# Fitting a nanobody to the β-sheet face of Cas2

The nanobody covered an exposed β-sheet and its bordering loops on Cas2, a CRISPR-associated endoribonuclease from Bacillota. The surface mixed aliphatic and aromatic side chains with polar amides. Every structure and binding effect described here was computed rather than measured.

Target sequence: MNVICVYDVDSAKCVKLMKVLRRYLFHVQDSVFQGVLTPKQFRVLQNELKELTSEKDSVIFYFTYNDKDLNTTSYGRAPEDRTIIM

Starting nanobody: EVQLVESGGGLVQPGGSLRLSCTASGMDFDNYIFGWYRQAPGNQRELAATISSRGRTPYADSVKGRFTISRDKNTVYLQMNSLKPEDTAVYYCHLLLIYSIYNIKEYWGQGTQVTVSS

Numbering is sequential along each chain and follows no antibody scheme. At the start, the binder's CDR1 and CDR2 lay against Cas2 His27 to Val32, while its framework covered target Asn2, Phe26, Gln34 and Val36. CDR3 reached across Cas2 Ile4, Val6, Ile60 and Tyr62. Each step made swaps in the template, meaning the best design so far.

## CDR1 and CDR2 around Cas2 Val28 and Gln29

Step 1 put tyrosine in place of Ile33 in CDR1, and this variant was expected to bind more weakly than the template. Isoleucine had rested against Cas2 Val28, Gln29 and Val32, whereas tyrosine missed Val32. Despite new polar contacts elsewhere, binder Thr50 and Pro58 came off target Val28, and binder Asn31 lost its hydrogen bond to target Gln29. The larger ring probably crowded its neighbours.

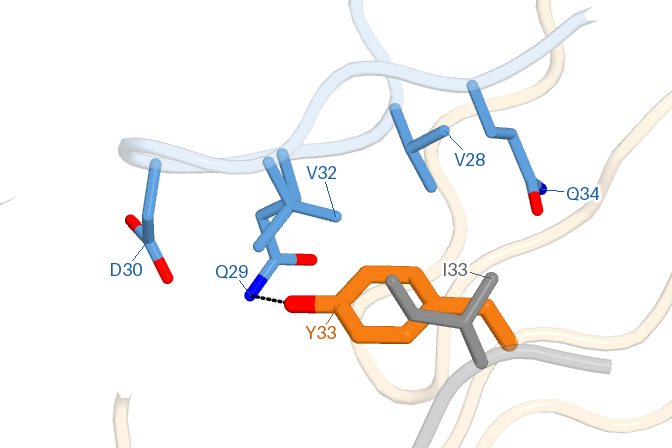
Tyrosine in place of Ile33 near Cas2 Val28, Gln29 and Val32, with the old side chain gray, the new one orange and target residues blue. Only one of the repeated predictions is pictured each time, with dashes for its possible hydrogen bonds; some don't hold up in repeat predictions, and the text doesn't count them.

Once step 2 introduced phenylalanine in place of Arg54 in CDR2, the nanobody was predicted to bind neither more tightly nor more weakly. The ring still leaned on Cas2 Gln29 but gave up arginine's salt bridge to target Asp30. That bridge apparently added little, as is common when water competes for the charges. The template stayed unchanged.

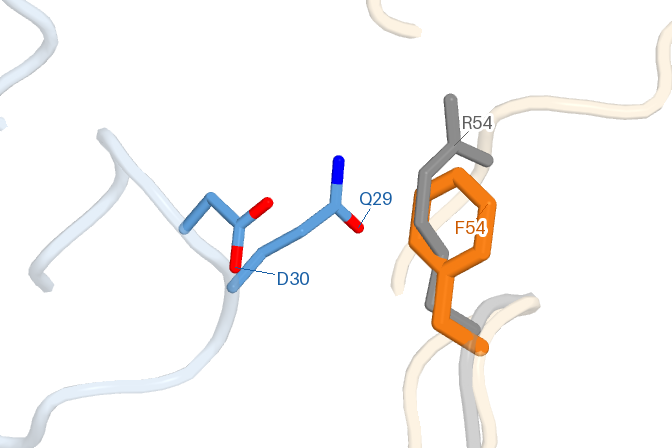
Phenylalanine in place of Arg54 beside Cas2 Gln29 and Asp30.

Step 3 combined glutamine in place of Ser53, proline in place of Arg54, phenylalanine in place of Asn103 and valine in place of Ile104. Predicted binding was preserved. Binder positions 53 and 103 only grazed the target before and after, proline kept the contact with Cas2 Gln29, and valine kept the one with Cas2 Tyr62. The salt bridge again seemed dispensable, but no swap was carried forward.

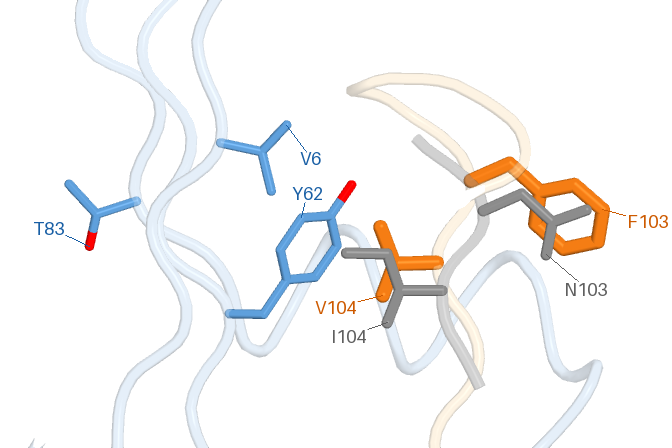
Valine in place of Ile104 and phenylalanine in place of Asn103 near Cas2 Val6, Tyr62 and Thr83.

Step 4 put tyrosine in place of Asn31, histidine in place of Arg56, isoleucine in place of Tyr59 and valine in place of Ile104. Versus the template, this was predicted to be the weaker binder. The new tyrosine made no lasting contact where asparagine had hydrogen-bonded to Cas2 Gln29. Arginine had bonded to target His27 and lain along His27 and Val28, while histidine only bonded to the Val28 backbone. Either loss could have contributed.

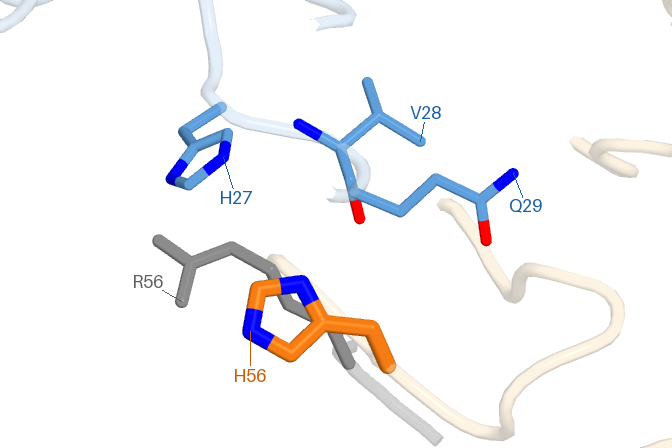
Histidine in place of Arg56 beside Cas2 His27, Val28 and Gln29.

## CDR3 and the breadth of the sheet

Step 5 brought lysine in place of Tyr32, leucine in place of Ile33, proline in place of Tyr102 and lysine in place of Asn103. Following these swaps, computed binding was greatly reduced, and no reliable bound arrangement emerged. Binder Tyr102 had hydrogen-bonded to Cas2 Ser58 and nestled against its Ile60 and Pro79. Proline lacks that reach and constrains the backbone, making it a plausible cause, though it was not tested alone.

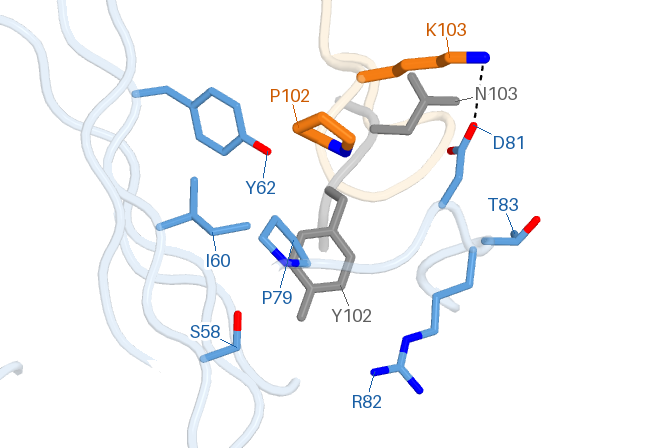
Proline in place of Tyr102 and lysine in place of Asn103 near Cas2 Ser58, Ile60, Tyr62 and Pro79.

For step 6, with lysine in place of Pro58 and isoleucine in place of Leu96, binding was expected to be weaker than the template's. In CDR2, lysine met Cas2 Phe26 where proline had met Val28. In CDR3, isoleucine kept leucine's contact with target Ile4. Framework Tyr37 and Gln44 lost Cas2 Asn2 and Val36 respectively, suggesting that the nanobody sat differently on the sheet.

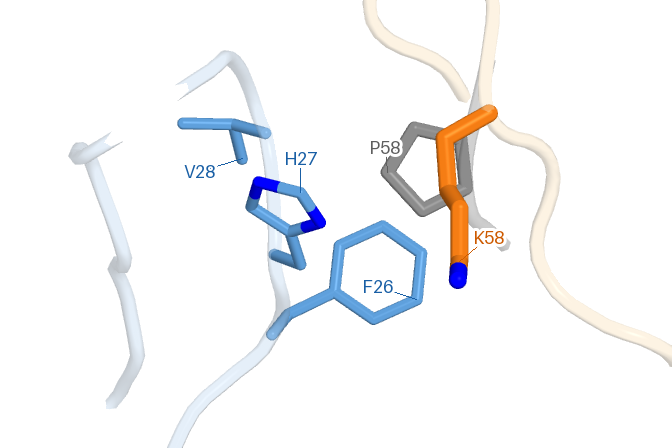
Lysine in place of Pro58 beside Cas2 Phe26, His27 and Val28.

Once step 7 introduced valine in place of His94, tryptophan in place of Tyr102 and tyrosine in place of Lys105, the nanobody became a far weaker binder in the prediction. It could not be placed reliably on Cas2. Of these CDR3 residues, only Tyr102 had made substantial contact. Tryptophan is bulkier and lacks the hydroxyl suited to target Ser58, but the other swaps could also have mattered.

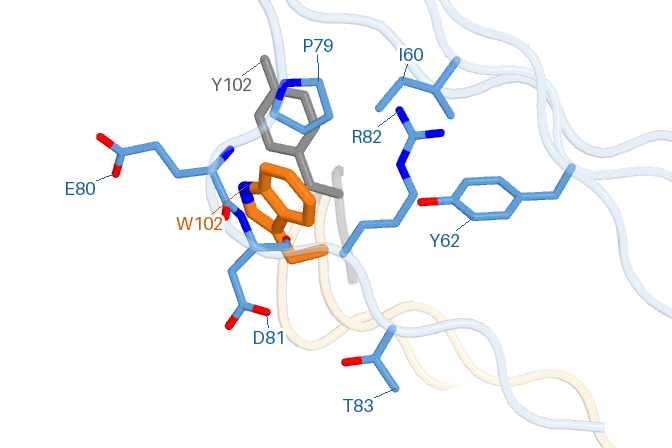
Tryptophan in place of Tyr102, laid onto the template's pose near Cas2 Ile60, Tyr62 and Pro79.

## The Cas2 Phe26 to Val32 stretch and the Pro79 loop

Step 8 paired tyrosine in place of Ile33 with histidine in place of Ser53, and modelled binding was impaired. Histidine found no stable partner. Tyrosine reached Cas2 Val32 this time, yet binder Asn31, Thr50 and Pro58 lost the same contacts as in step 1. Disturbed neighbours therefore explained both results better than the missing Val32 contact did.

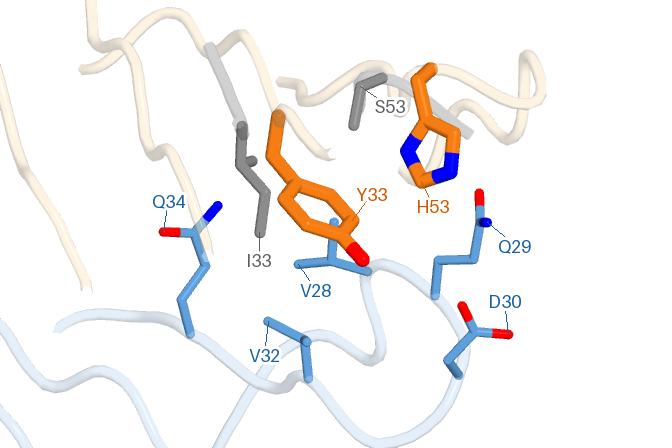
Tyrosine in place of Ile33 and histidine in place of Ser53 near Cas2 Val28, Gln29 and Val32.

Step 9 put valine in place of Ile33, methionine in place of Arg56 and threonine in place of Pro58. Against the template, this was predicted to be the stronger binder. Valine touched only Cas2 Val28, and threonine settled against target Phe26. Methionine gave up arginine's hydrogen bonds but still covered target His27 and Val28, while binder Ser52 gained a hydrogen bond to Cas2 Gln29. Smaller, uncharged side chains may have suited this partly hydrophobic patch, although no single swap could be credited. All three entered the template.

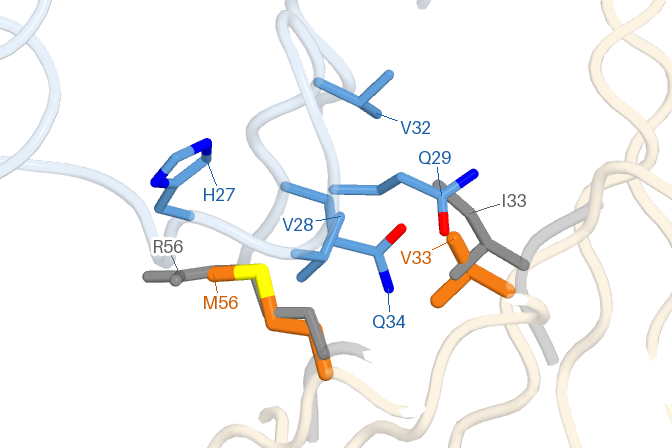
Methionine in place of Arg56 and valine in place of Ile33 near Cas2 His27, Val28 and Gln29.

Following step 10, with tyrosine in place of Val33, leucine in place of Arg54 and leucine in place of Glu106, predicted binding was sharply reduced. The old residues had contacted Cas2 Val28, Gln29, Asp30 and Leu70, but the new complex was too uncertain to interpret. Given step 1, tyrosine at position 33 was a reasonable suspect for part of the loss.

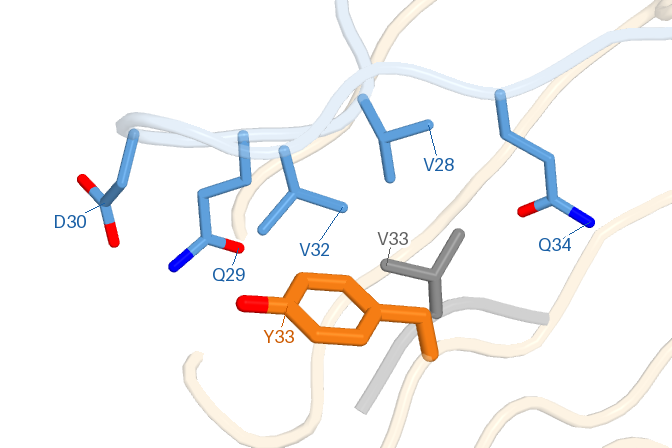
Tyrosine in place of Val33 near Cas2 Val28, Gln29 and Val32.

Step 11 used glycine in place of Tyr32, threonine in place of Val33 and leucine in place of Tyr102, and binding was expected to fall below the template's. Leucine still met Cas2 Pro79 and reached Asp81, but lost tyrosine's contacts with target Ser58, Ile60 and Tyr62. Threonine hydrogen-bonded to Cas2 Gln29 while binder Asn31 and Ser52 stopped doing so. Both ends of the interface were rearranged, so either could have been responsible.

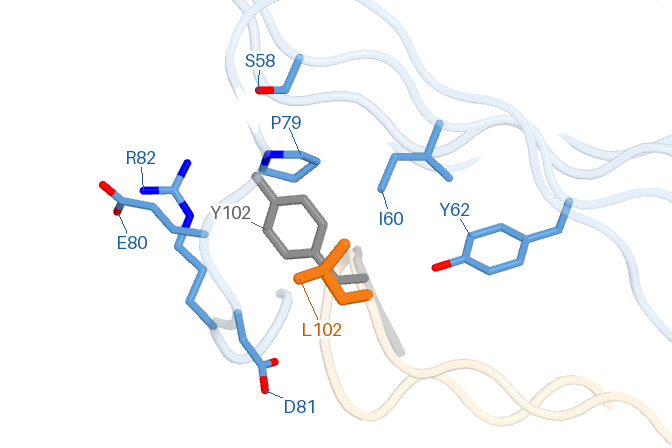
Leucine in place of Tyr102 near Cas2 Ser58, Ile60, Pro79 and Asp81.

## Around Cas2 Gln29 and Gln34

Once step 12 introduced histidine in place of Arg54 and valine in place of Ile104, the nanobody was predicted to bind more tightly. Histidine traded the salt bridge with Cas2 Asp30 for a hydrogen bond to Gln29. Valine stayed on target Tyr62 but no longer reached Val6. Binder Met56 and Leu47 picked up Cas2 Gln29 and Gln34 respectively. A closer fit around Gln29 may have helped, though the swaps were not separated. Both joined the template.

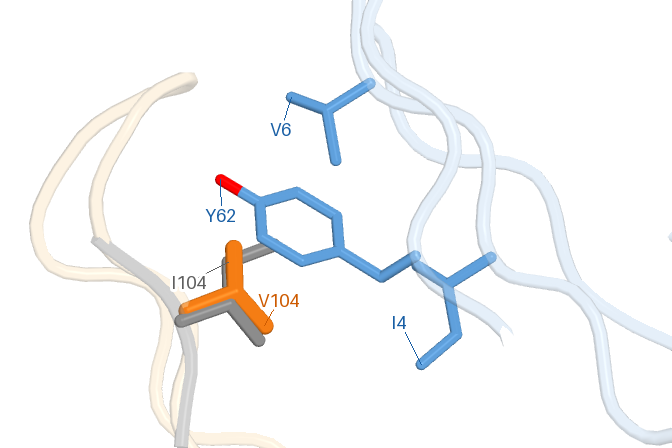
Valine in place of Ile104 near Cas2 Ile4, Val6 and Tyr62.

In step 13, with threonine in place of His54 and leucine in place of His94, computed binding was impaired. Threonine lost histidine's hold on Cas2 Gln29, and leucine only brushed target Gln34. Binder Arg45, Leu47 and Glu106 also parted from Cas2 Asp67, Gln34 and Leu70 respectively, so the losses extended beyond the swapped positions.

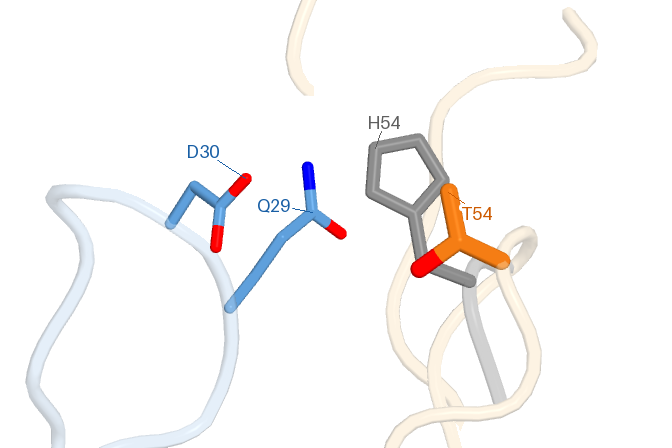
Threonine in place of His54 beside Cas2 Gln29 and Asp30.

Step 14 put methionine in place of Ile98 in CDR3. Versus the template, this was predicted to be much the weaker binder, with no dependable bound structure. Isoleucine had rested on Cas2 Val32. Since methionine is also hydrophobic, the compact, branched shape probably mattered, either for fitting the target or for supporting the loop.

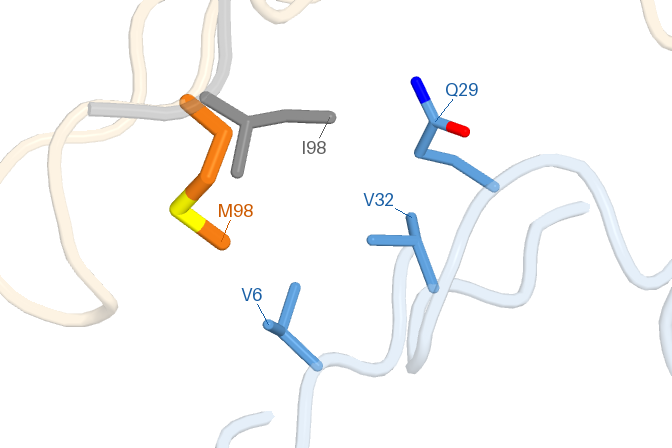
Methionine in place of Ile98, laid onto the template's pose near Cas2 Val6, Gln29 and Val32.

Step 15 tested leucine in place of His94 alone, after which modelled binding was reduced. Binder Arg45, Leu47 and Glu106 lost the same contacts as in step 13, so this swap was enough to cause those changes. Histidine had only skimmed Cas2 Asn2 and Gln34, but its polar ring may have suited those amides and helped seat the adjacent framework.

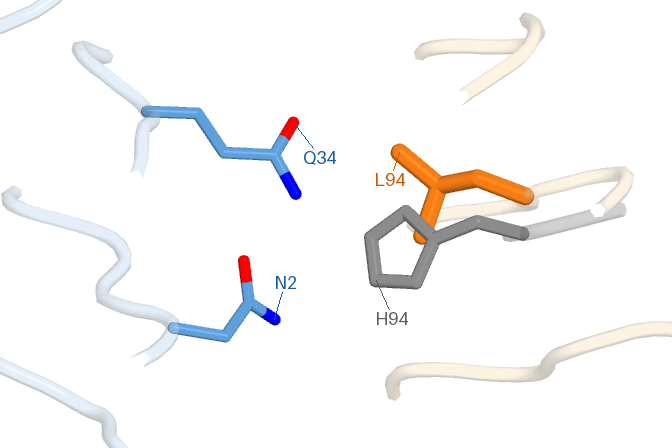
Leucine in place of His94 near Cas2 Asn2 and Gln34.

For step 16, with tyrosine in place of Ser52 in CDR2, binding was expected to be far weaker than the template's. Serine had sat against Cas2 Gln29 and hydrogen-bonded to it. There was probably no room for an aromatic ring, although the variant gave no trustworthy complex in which to check.

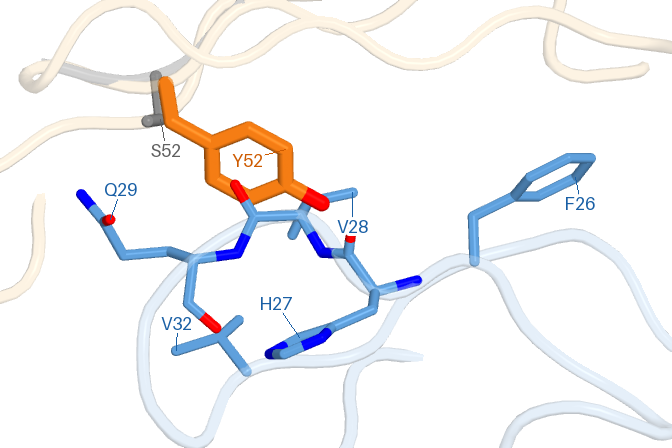
Tyrosine in place of Ser52, laid onto the template's pose near Cas2 His27, Val28 and Gln29.

## CDR3 near Cas2 Ile4 and Tyr62, and the interface rim

Once step 17 introduced leucine in place of Glu106, the nanobody became a tighter binder in the prediction. Glutamate had leaned on Cas2 Leu70, whereas leucine met target Ile4. Removing a charge from this hydrophobic patch probably outweighed the contacts lost by framework Arg45 and Leu47. The swap entered the template, and it now looked an unlikely cause of the decline in step 10.

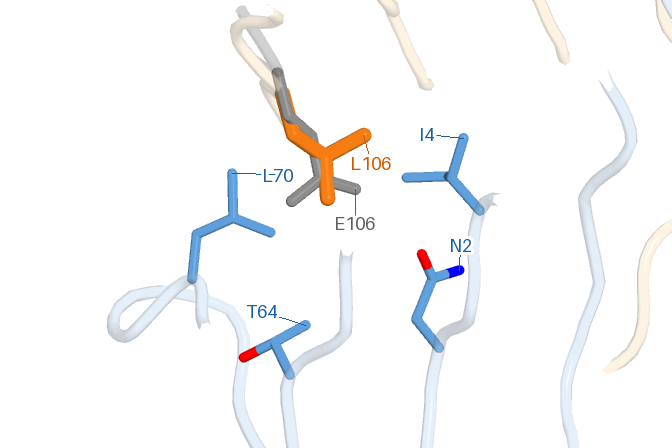
Leucine in place of Glu106 near Cas2 Asn2, Ile4, Thr64 and Leu70.

Step 18 put valine in place of Ile98, tryptophan in place of Tyr99, threonine in place of Ser100 and valine in place of Tyr102. Predicted binding was impaired. Binder Val102 kept the backbone hydrogen bond to Cas2 Tyr62 but lost target Ser58 and Ile60, lying along Pro79 to Asp81. Threonine reached Cas2 Thr83, while binder Leu106 left target Ile4. Added contact with the target's loop apparently did not make up for losses on its sheet.

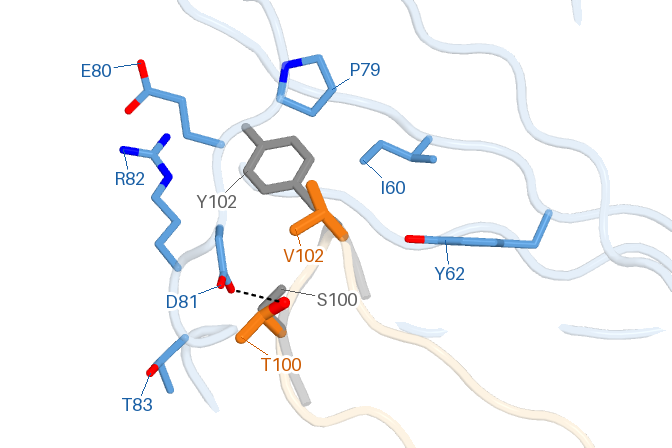
Valine in place of Tyr102 and threonine in place of Ser100 near Cas2 Ile60, Tyr62, Pro79 and Thr83.

Step 19 put serine in place of Phe29, aspartate in place of His54, leucine in place of Thr57 and glutamate in place of Asn103. Compared with the template, this was predicted to be the stronger binder. Binder positions 29 and 57 made no lasting target contact before or after. Aspartate touched Cas2 Gln29 without histidine's hydrogen bond, and glutamate kept the backbone bond to target Tyr62. Binder Thr58 took over from Thr50 on Cas2 Val28, and binder Leu106 left target Ile4. These contacts did not explain the gain. All four swaps were kept.

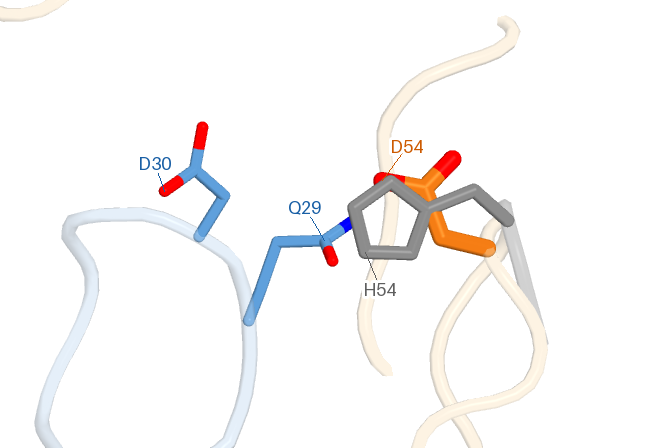
Aspartate in place of His54 beside Cas2 Gln29 and Asp30.

## The whole interface

The design from step 19 was the best overall, with a confidently modelled interface and predicted binding far better than the starting nanobody's.

Final nanobody: EVQLVESGGGLVQPGGSLRLSCTASGMDSDNYVFGWYRQAPGNQRELAATISSDGMLTYADSVKGRFTISRDKNTVYLQMNSLKPEDTAVYYCHLLLIYSIYEVKLYWGQGTQVTVSS

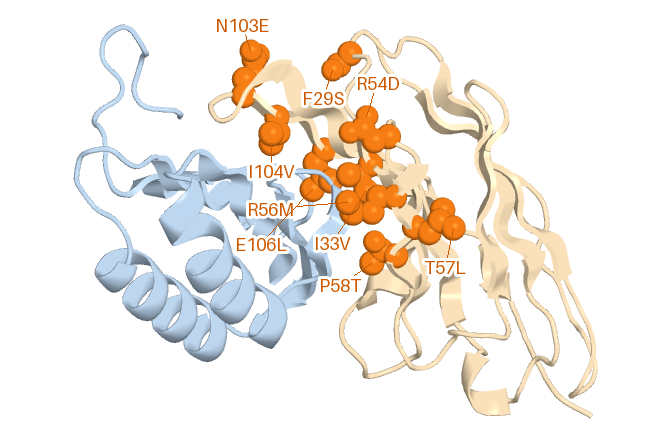
The final complex, with Cas2 pale blue, the nanobody pale orange and side chains that differ from the start as orange spheres.

Around Cas2 Phe26 to Gln29, the predictions favored modestly sized, uncharged side chains. Binder Val33, Met56 and Thr58 supplied packing, while Asn31, Ser52 and Ser53 hydrogen-bonded to target Gln29. Binder position 54 accepted varied chemistry and needed no salt bridge. Framework Tyr37, Gln44, Arg45 and Leu47 extended the interface to Cas2 Gln34, Val36, Asp67 and Phe26.

Across the sheet, they favored aliphatic side chains at binder positions 96, 98, 101, 104 and 106, with backbone hydrogen bonds from CDR3 to Cas2 Tyr62. They also favored keeping binder His94 beside target Gln34, and binder Tyr102 against target Ser58, Ile60 and Pro79. Every design that replaced Tyr102 fared worse, though each carried other swaps too. The clearest things to avoid, each predicted to weaken binding on its own, were tyrosine at binder position 33 or 52, leucine at 94 and methionine at 98.